# Shaping an antibody against a Variovorax glutathione peroxidase

A lone tryptophan marks the site on this target, a glutathione peroxidase from Variovorax, beside a strand of leucines and lysines. The binder is an antibody Fv. All structures and effects here are expectations from a structure prediction model rather than measurements, and real binding may differ.

Target: MTEETTRPPLPDHLSTDARSPHHVAAVFEFPIGIRFNGKERLDVEEYCISEGWIKVPAGKAVDRKGYPLLLKLKGTVEAYYR

Starting design: VH: EVQLVQSGAEVKKPGSSVKVSCKASGGTFSKYAISWVRQAPGQGLEWMGVIVLISGFTNYAQKFQGRVTITADESTSTAYMELSSLRSEDTAVYYCARARLYDFTIDYWGQGTLVTVSS VL: NFMLTQPHSVSESPGKTVTISCTRSSGSVKYHWVQWYQQRPGSAPTTVIYEDNKRFSGVPDRFSGSIDSSSNSASLTISGLKTEDEADYYCQSFDVSTFTYVFGGGTKLTVL

Here is the predicted structure of the unmutated complex.
Amino acid sequence: MTEETTRPPLPDHLSTDARSPHHVAAVFEFPIGIRFNGKERLDVEEYCISEGWIKVPAGKAVDRKGYPLLLKLKGTVEAYYR
Amino acid sequence: EVQLVQSGAEVKKPGSSVKVSCKASGGTFSKYAISWVRQAPGQGLEWMGVIVLISGFTNYAQKFQGRVTITADESTSTAYMELSSLRSEDTAVYYCARARLYDFTIDYWGQGTLVTVSS
Amino acid sequence: NFMLTQPHSVSESPGKTVTISCTRSSGSVKYHWVQWYQQRPGSAPTTVIYEDNKRFSGVPDRFSGSIDSSSNSASLTISGLKTEDEADYYCQSFDVSTFTYVFGGGTKLTVL
């Protein structure tokens, strides 16, 4: 098997937050790209393709625990391995 | 339990200003935005402006730009809306509404504050 | 710079189904969430639907929301109408790029 045939399919819903039920550690072994409304984004922390949204940091704002505050943006999402 | 409790009704003369308060309880104040929405008698809902509580960022509807100021005090969990140069068409019920930061969906509304502008 | 247009009023009998429309004048409902609020006479509004089709806590499942990209509209559907559903209903959209809330003109629902 080639390395490409062993990469798991990217899920419909994925989060970079290891505490999230949508975190799938296996996919993060490979670089992941996100296109949102036809444009590549590098700041995506979470996406859902079927619901059509991404979550991105709200600049450098953090909560009291130091985690970034996220914005949820509606649109067309494409996820792919780079 | 989430509550937004607004200050009491006011009667104002044309040309004056009004400042309405909105005290939030239930949850962490700075995790939200507060929108202000008014409703003239027999009319629909009209958005006036919003404050993002963690940053203090504000944005106002063009119609109210220059007349409205929205502020907040985290120590008292209270937002304020001040409308200046009052006219009779500013007679309305003024609502505060809490919005979630990540999609700005309004979840809870205050009870409303009637402001009557008459001579 | 967009408007949300609703019919001024709708009426229907108890037990029946009603649909209230909300048409966006510019920009697409594909890229902007639509919310729905209920306002009973003499009361503050309450949130019914958020993010197009999600029911707010405590809202009965006979309330549903949908969008239609081809007509650039959203709809609030209320099945099994009850007399307590008599109220004004407002749609609303938030535009993150302009940081703007826009409300529809409102629809008076009469349950006869």

Numbering runs sequentially along each chain, following no antibody scheme. Each variant is compared with the baseline, the best design so far.

## 1. Heavy F104L/light Y31N

Heavy F104 rests against target L71, and light Y31 against target N37. In which direction does replacing both push predicted binding?

Sharply downward. The model cannot place the variant reliably. Either lost ring may have supplied important packing.

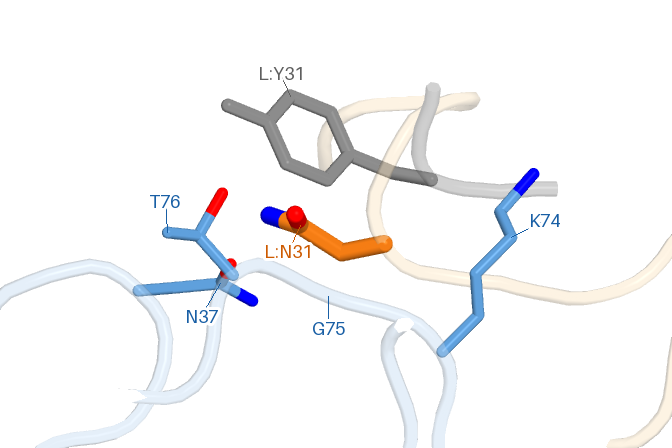
Light Y31N near target N37 and K74, with the old side chain gray, the new one orange and target residues blue. Here and below, any dashes link polar atoms that lie close in one sampled model; some don't hold up in repeat predictions, and the text doesn't count them.

## 2. Light D52E/V96L

Light D52 forms a salt bridge with target K74, and light V96 touches target L73. Is this variant worth pursuing?

No, it is predicted to bind worse, and its pose is uncertain. Both replacements conserve chemistry, so added length may be the problem.

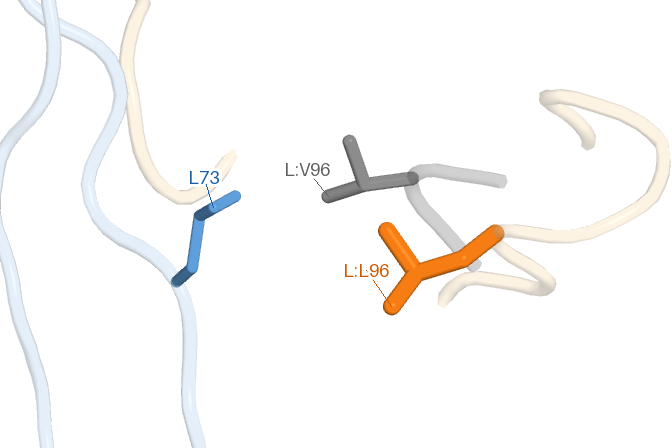
Light V96L beside target L73, overlaid on the earlier pose.

## 3. Light Y31T/D52Y

Light Y31 meets target N37, while light D52 pairs with target K74. Can you predict which way affinity shifts?

Modelled affinity drops steeply, and no dependable pose emerges. Losing the ring at 31, the charge at 52, or both could be responsible.

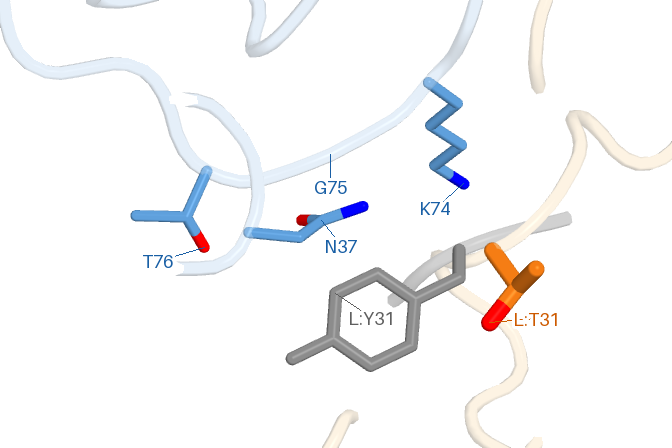
Light Y31T near target N37 and K74, overlaid on the earlier pose.

## 4. Light W33L/E51Y

Light W33 lies against target W53 and K74, and light E51 makes a salt bridge with target K72. Where do these replacements push binding?

Far downward in the prediction, with the docking unresolved. Giving up a broad ring and a negative charge probably leaves the lysines poorly partnered.

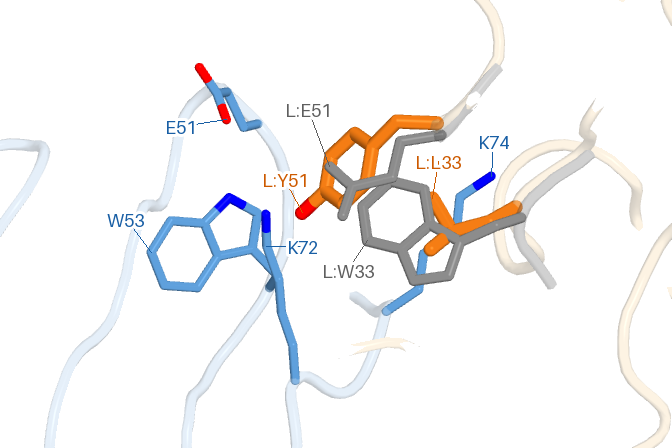
Light W33L/E51Y near target W53, K72 and K74, overlaid on the earlier pose.

## 5. Heavy Y102F/light E51Q

Heavy Y102 touches target L70 and shares a backbone hydrogen bond with target K72, the partner of light E51. Is this pair worth pursuing?

No, predicted binding is much worse, with no trustworthy pose. The missing charge is a plausible cause, but so is the missing hydroxyl.

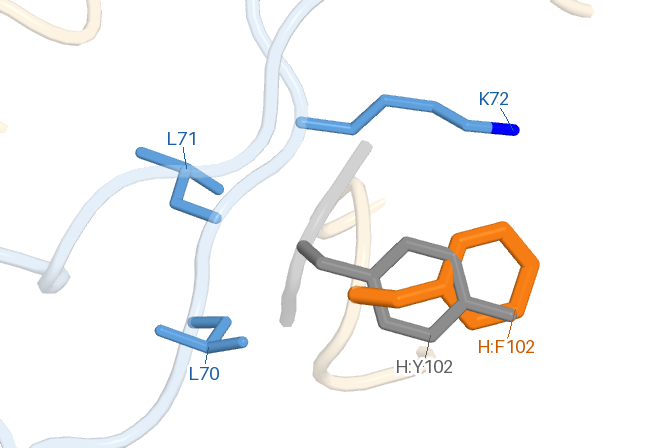
Heavy Y102F beside target L70, L71 and K72.

## 6. Heavy I54A/T105V

Heavy I54 leans on target L69, while heavy T105 has no lasting target contact. Which way would you expect affinity to move?

Upward: predicted affinity rises, and this becomes the baseline. Heavy A54 forms a backbone hydrogen bond with target R64, while heavy V105 still lacks a steady partner. Heavy S55 bonds to the backbone of target V62, and light W33 reaches target L73, although heavy R100 nears the like-charged target K72. The loops may settle differently, but neither replacement is tested alone.

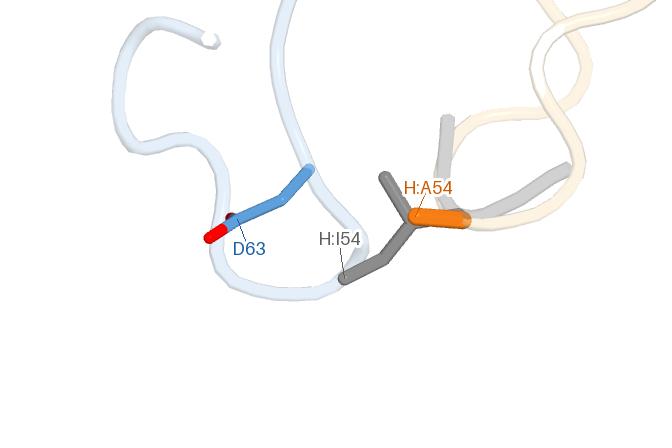
Heavy I54A near target D63, with the old binder overlaid on the new pose.

## 7. Heavy A54E/light W33D

Heavy A54 bonds to the backbone of target R64, and light W33 covers target W53, K72, L73 and K74. In which direction do two acids push predicted binding?

Steeply downward, and the pose shifts. Light D33 forms a salt bridge with target K74 but loses the broad packing. Heavy E54 bonds to target R64's backbone yet sits against the negative target D63. Lost packing and repulsion likely outweigh the new bridge.

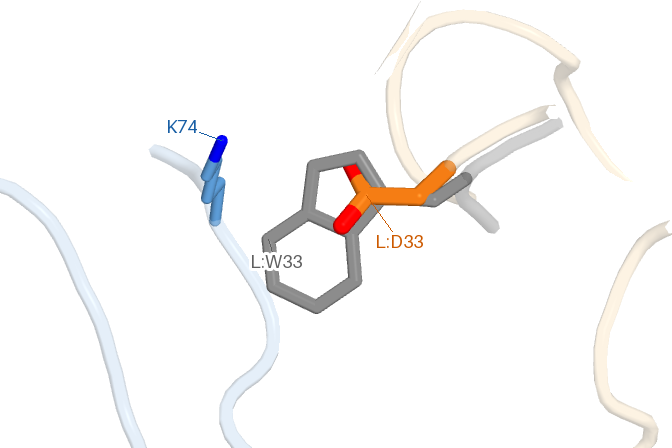
Light W33D beside target K74, with the old binder overlaid on the new pose.

## 8. Heavy Y102W/light Y31F/light K54R

Heavy Y102 contacts target K55, L70 and K72, light Y31 meets target N37, and light K54 pairs with target E51. Is this conservative set worth pursuing?

No, computed binding is far weaker. Both light replacements keep their contacts, but heavy W102 only grazes its neighbours, suggesting that the larger ring fits poorly.

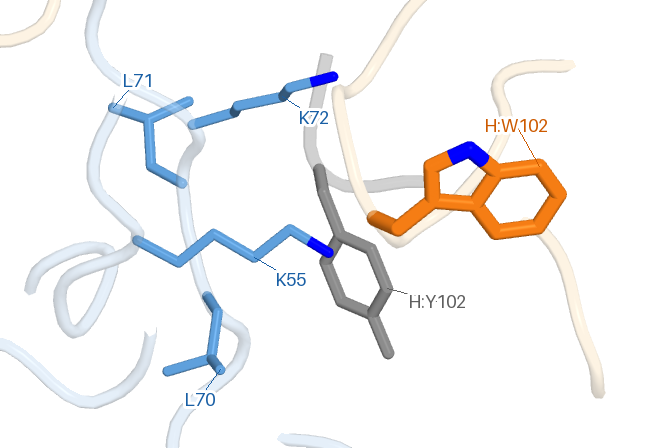
Heavy Y102W among target K55, L70, L71 and K72.

## 9. Heavy Y102S/light D52L

Heavy Y102 lies along target K55, L70 and K72, and light D52 pairs with target K74. Can you predict the shift in affinity?

Expected affinity falls a long way, and the placement is uncertain. Losing the ring, the salt bridge, or both probably explains it.

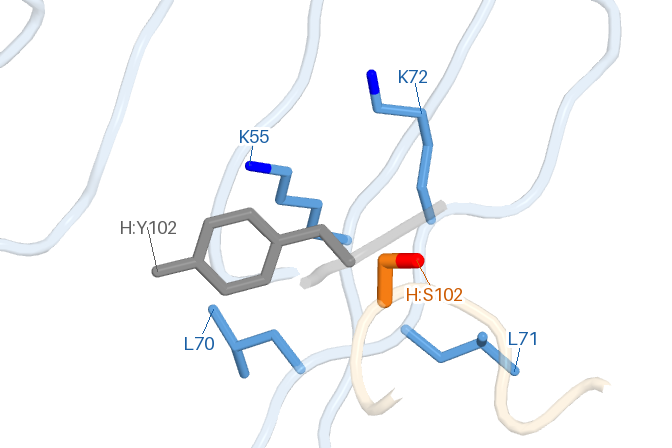
Heavy Y102S near target K55, L70 and K72.

## 10. Heavy Y102D/light H32Y

Heavy Y102 engages target K55, L70 and K72, while light H32 just brushes target K74. Which way do these replacements push predicted binding?

Downward. Light Y32 gains target L73, but heavy D102 hardly reaches its neighbours and light W33 leaves target W53. New hydrogen bonds to the target backbone apparently fail to compensate.

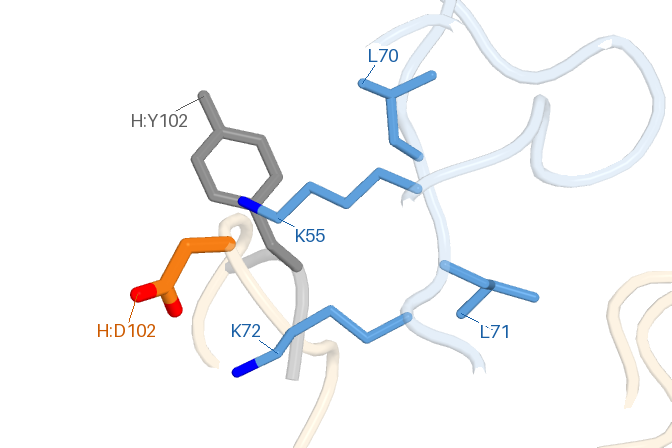
Heavy Y102D near target K55, L70 and K72.

## 11. Heavy S30K/heavy S55L/light Y31L

Heavy S30 skims target R64, heavy S55 touches target D63 and bonds to target V62's backbone, and light Y31 meets target N37. Is this variant worth pursuing?

No, it is predicted to bind much worse. Heavy L55 nestles against target A61, V62 and L69, but heavy K30 finds no steady partner and light L31 makes only glancing contact. Heavy E74 also loses its salt bridge with target R64. These losses seem to outweigh the new packing.

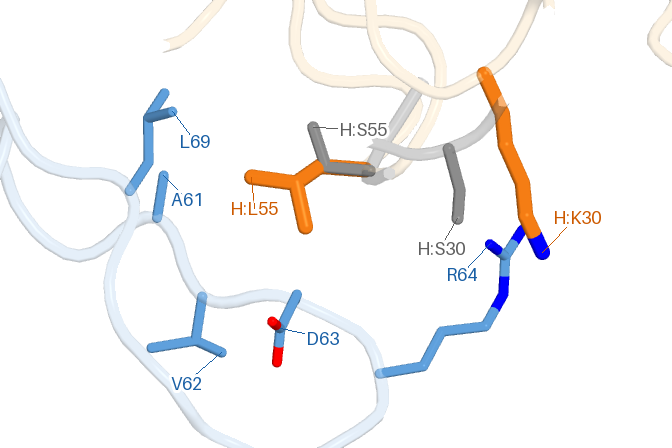
Heavy S30K/S55L with target A61, V62, D63, R64 and L69.

## 12. Heavy D103S/light N53S/light V96T

Heavy D103 touches target K72, light V96 touches target L71 and L73, and light N53 has no stable contact. What do you predict for affinity?

Modelled affinity rises, and all three replacements join the baseline. Their own contacts persist unchanged. Light F99 gains target L69, while heavy S55 loses its hydrogen bond. Heavy R100 no longer crowds target K72, but weaker variants share that relief, so the contacts leave the gain unexplained.

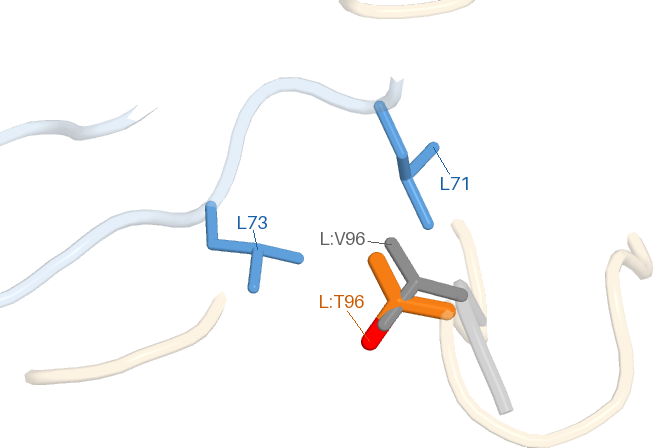
Light V96T beside target L71 and L73.

## 13. Heavy L53P/light F56L

The backbone of heavy L53 hydrogen-bonds to target R64, and light F56 makes no steady contact. In which direction does this pair push predicted binding?

Upward, so both carry forward. Neither new residue holds the target, but heavy F57 takes over from light F99 against target L69. Proline restricts the backbone and may favor that arrangement, though its effect is not isolated.

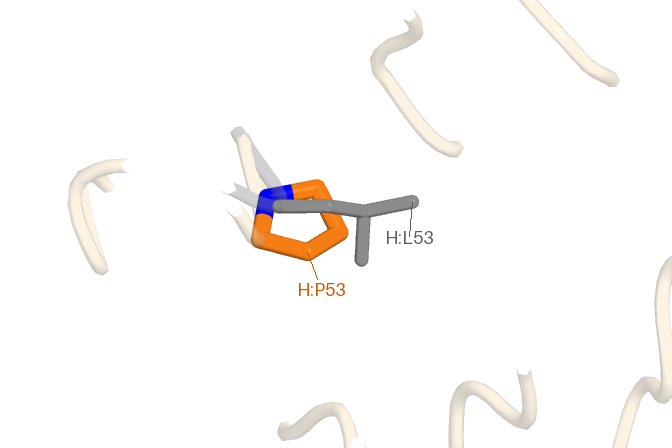
Heavy L53P, with no target residue close enough to draw.

## 14. Heavy F104H/light F94T

Both phenylalanines press on target L71. Is a more polar pair worth pursuing?

No, predicted binding is far worse. Heavy H104 scarcely reaches that leucine, light T94 loses it, and heavy F57 and Y102 let go of target L69. This greasy patch likely needs nonpolar cover.

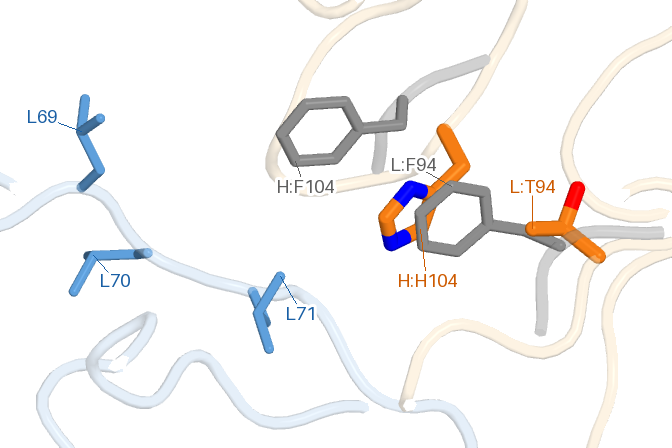
Heavy F104H/light F94T near target L69, L70 and L71.

## 15. Heavy A54I/light S53N

Heavy A54 now only brushes target V62, D63 and R64, and light S53 lacks a steady partner. Can you predict how restoring both starting residues shifts affinity?

Expected affinity stays about the same, and the baseline stands. Heavy I54 touches target D63, while light N53 gains nothing. Unless their effects cancel, neither choice matters much in this background.

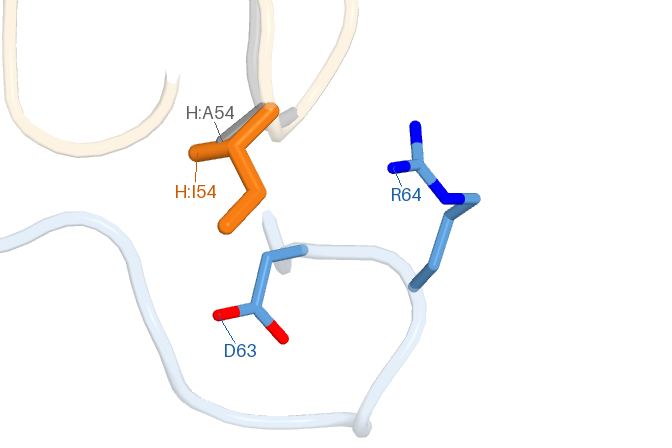
Heavy A54I beside target D63 and R64.

## 16. Heavy L101I/Y102K/F104Y

Heavy L101 grazes target L69, heavy Y102 spans target K55 and L69 through K72, and heavy F104 meets target L71. Where does this trio push predicted binding?

Sharply downward. Heavy I101 contacts target L69, and heavy Y104 keeps target L71. Heavy K102 retains the backbone bond but loses target L69 and L71. Reduced cover, a positive charge beside target K55, or the added hydroxyl could each contribute.

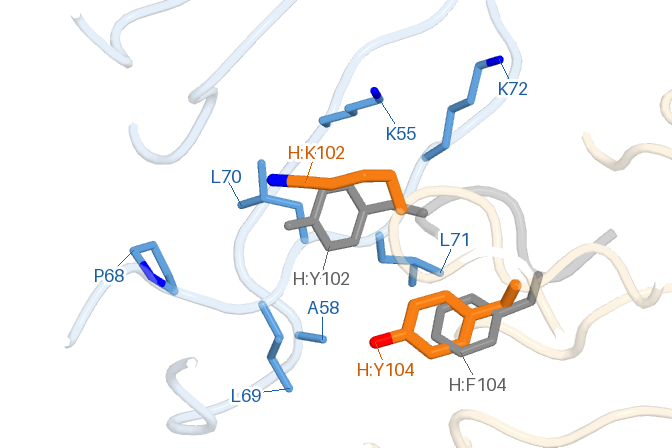
Heavy Y102K/F104Y near target K55 and L69 through K72.

## What does this target want from a binder?

The best design is variant 13, carrying heavy L53P/I54A/D103S/T105V and light N53S/F56L/V96T. It is predicted to bind far better than the start, with a confidently modelled interface.

Final design: VH: EVQLVQSGAEVKKPGSSVKVSCKASGGTFSKYAISWVRQAPGQGLEWMGVIVPASGFTNYAQKFQGRVTITADESTSTAYMELSSLRSEDTAVYYCARARLYSFVIDYWGQGTLVTVSS VL: NFMLTQPHSVSESPGKTVTISCTRSSGSVKYHWVQWYQQRPGSAPTTVIYEDSKRLSGVPDRFSGSIDSSSNSASLTISGLKTEDEADYYCQSFDTSTFTYVFGGGTKLTVL

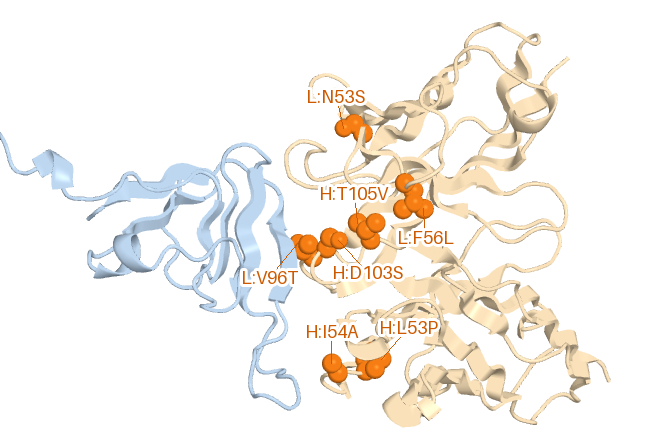
The whole final complex, with the target pale blue, the binder pale orange and side chains changed from the start as orange spheres.

The predictions favor aromatic cover along the target's L69 to K74 stretch. Heavy F57 covers target L69, heavy F104 and light F94 share target L71, and heavy Y102 combines broad packing with a backbone bond to target K72. Light W33 spans the strand and target W53, with light Y31 at target N37.

They also favor matched charges: light E51 and D52 facing target K72 and K74, and a positive side chain at light 54 facing target E51.

Avoid stripping those charges or replacing the core rings, even with similar residues, bearing in mind that every variant combines replacements. The predicted gains keep that core intact and use compact, uncharged side chains around its edges.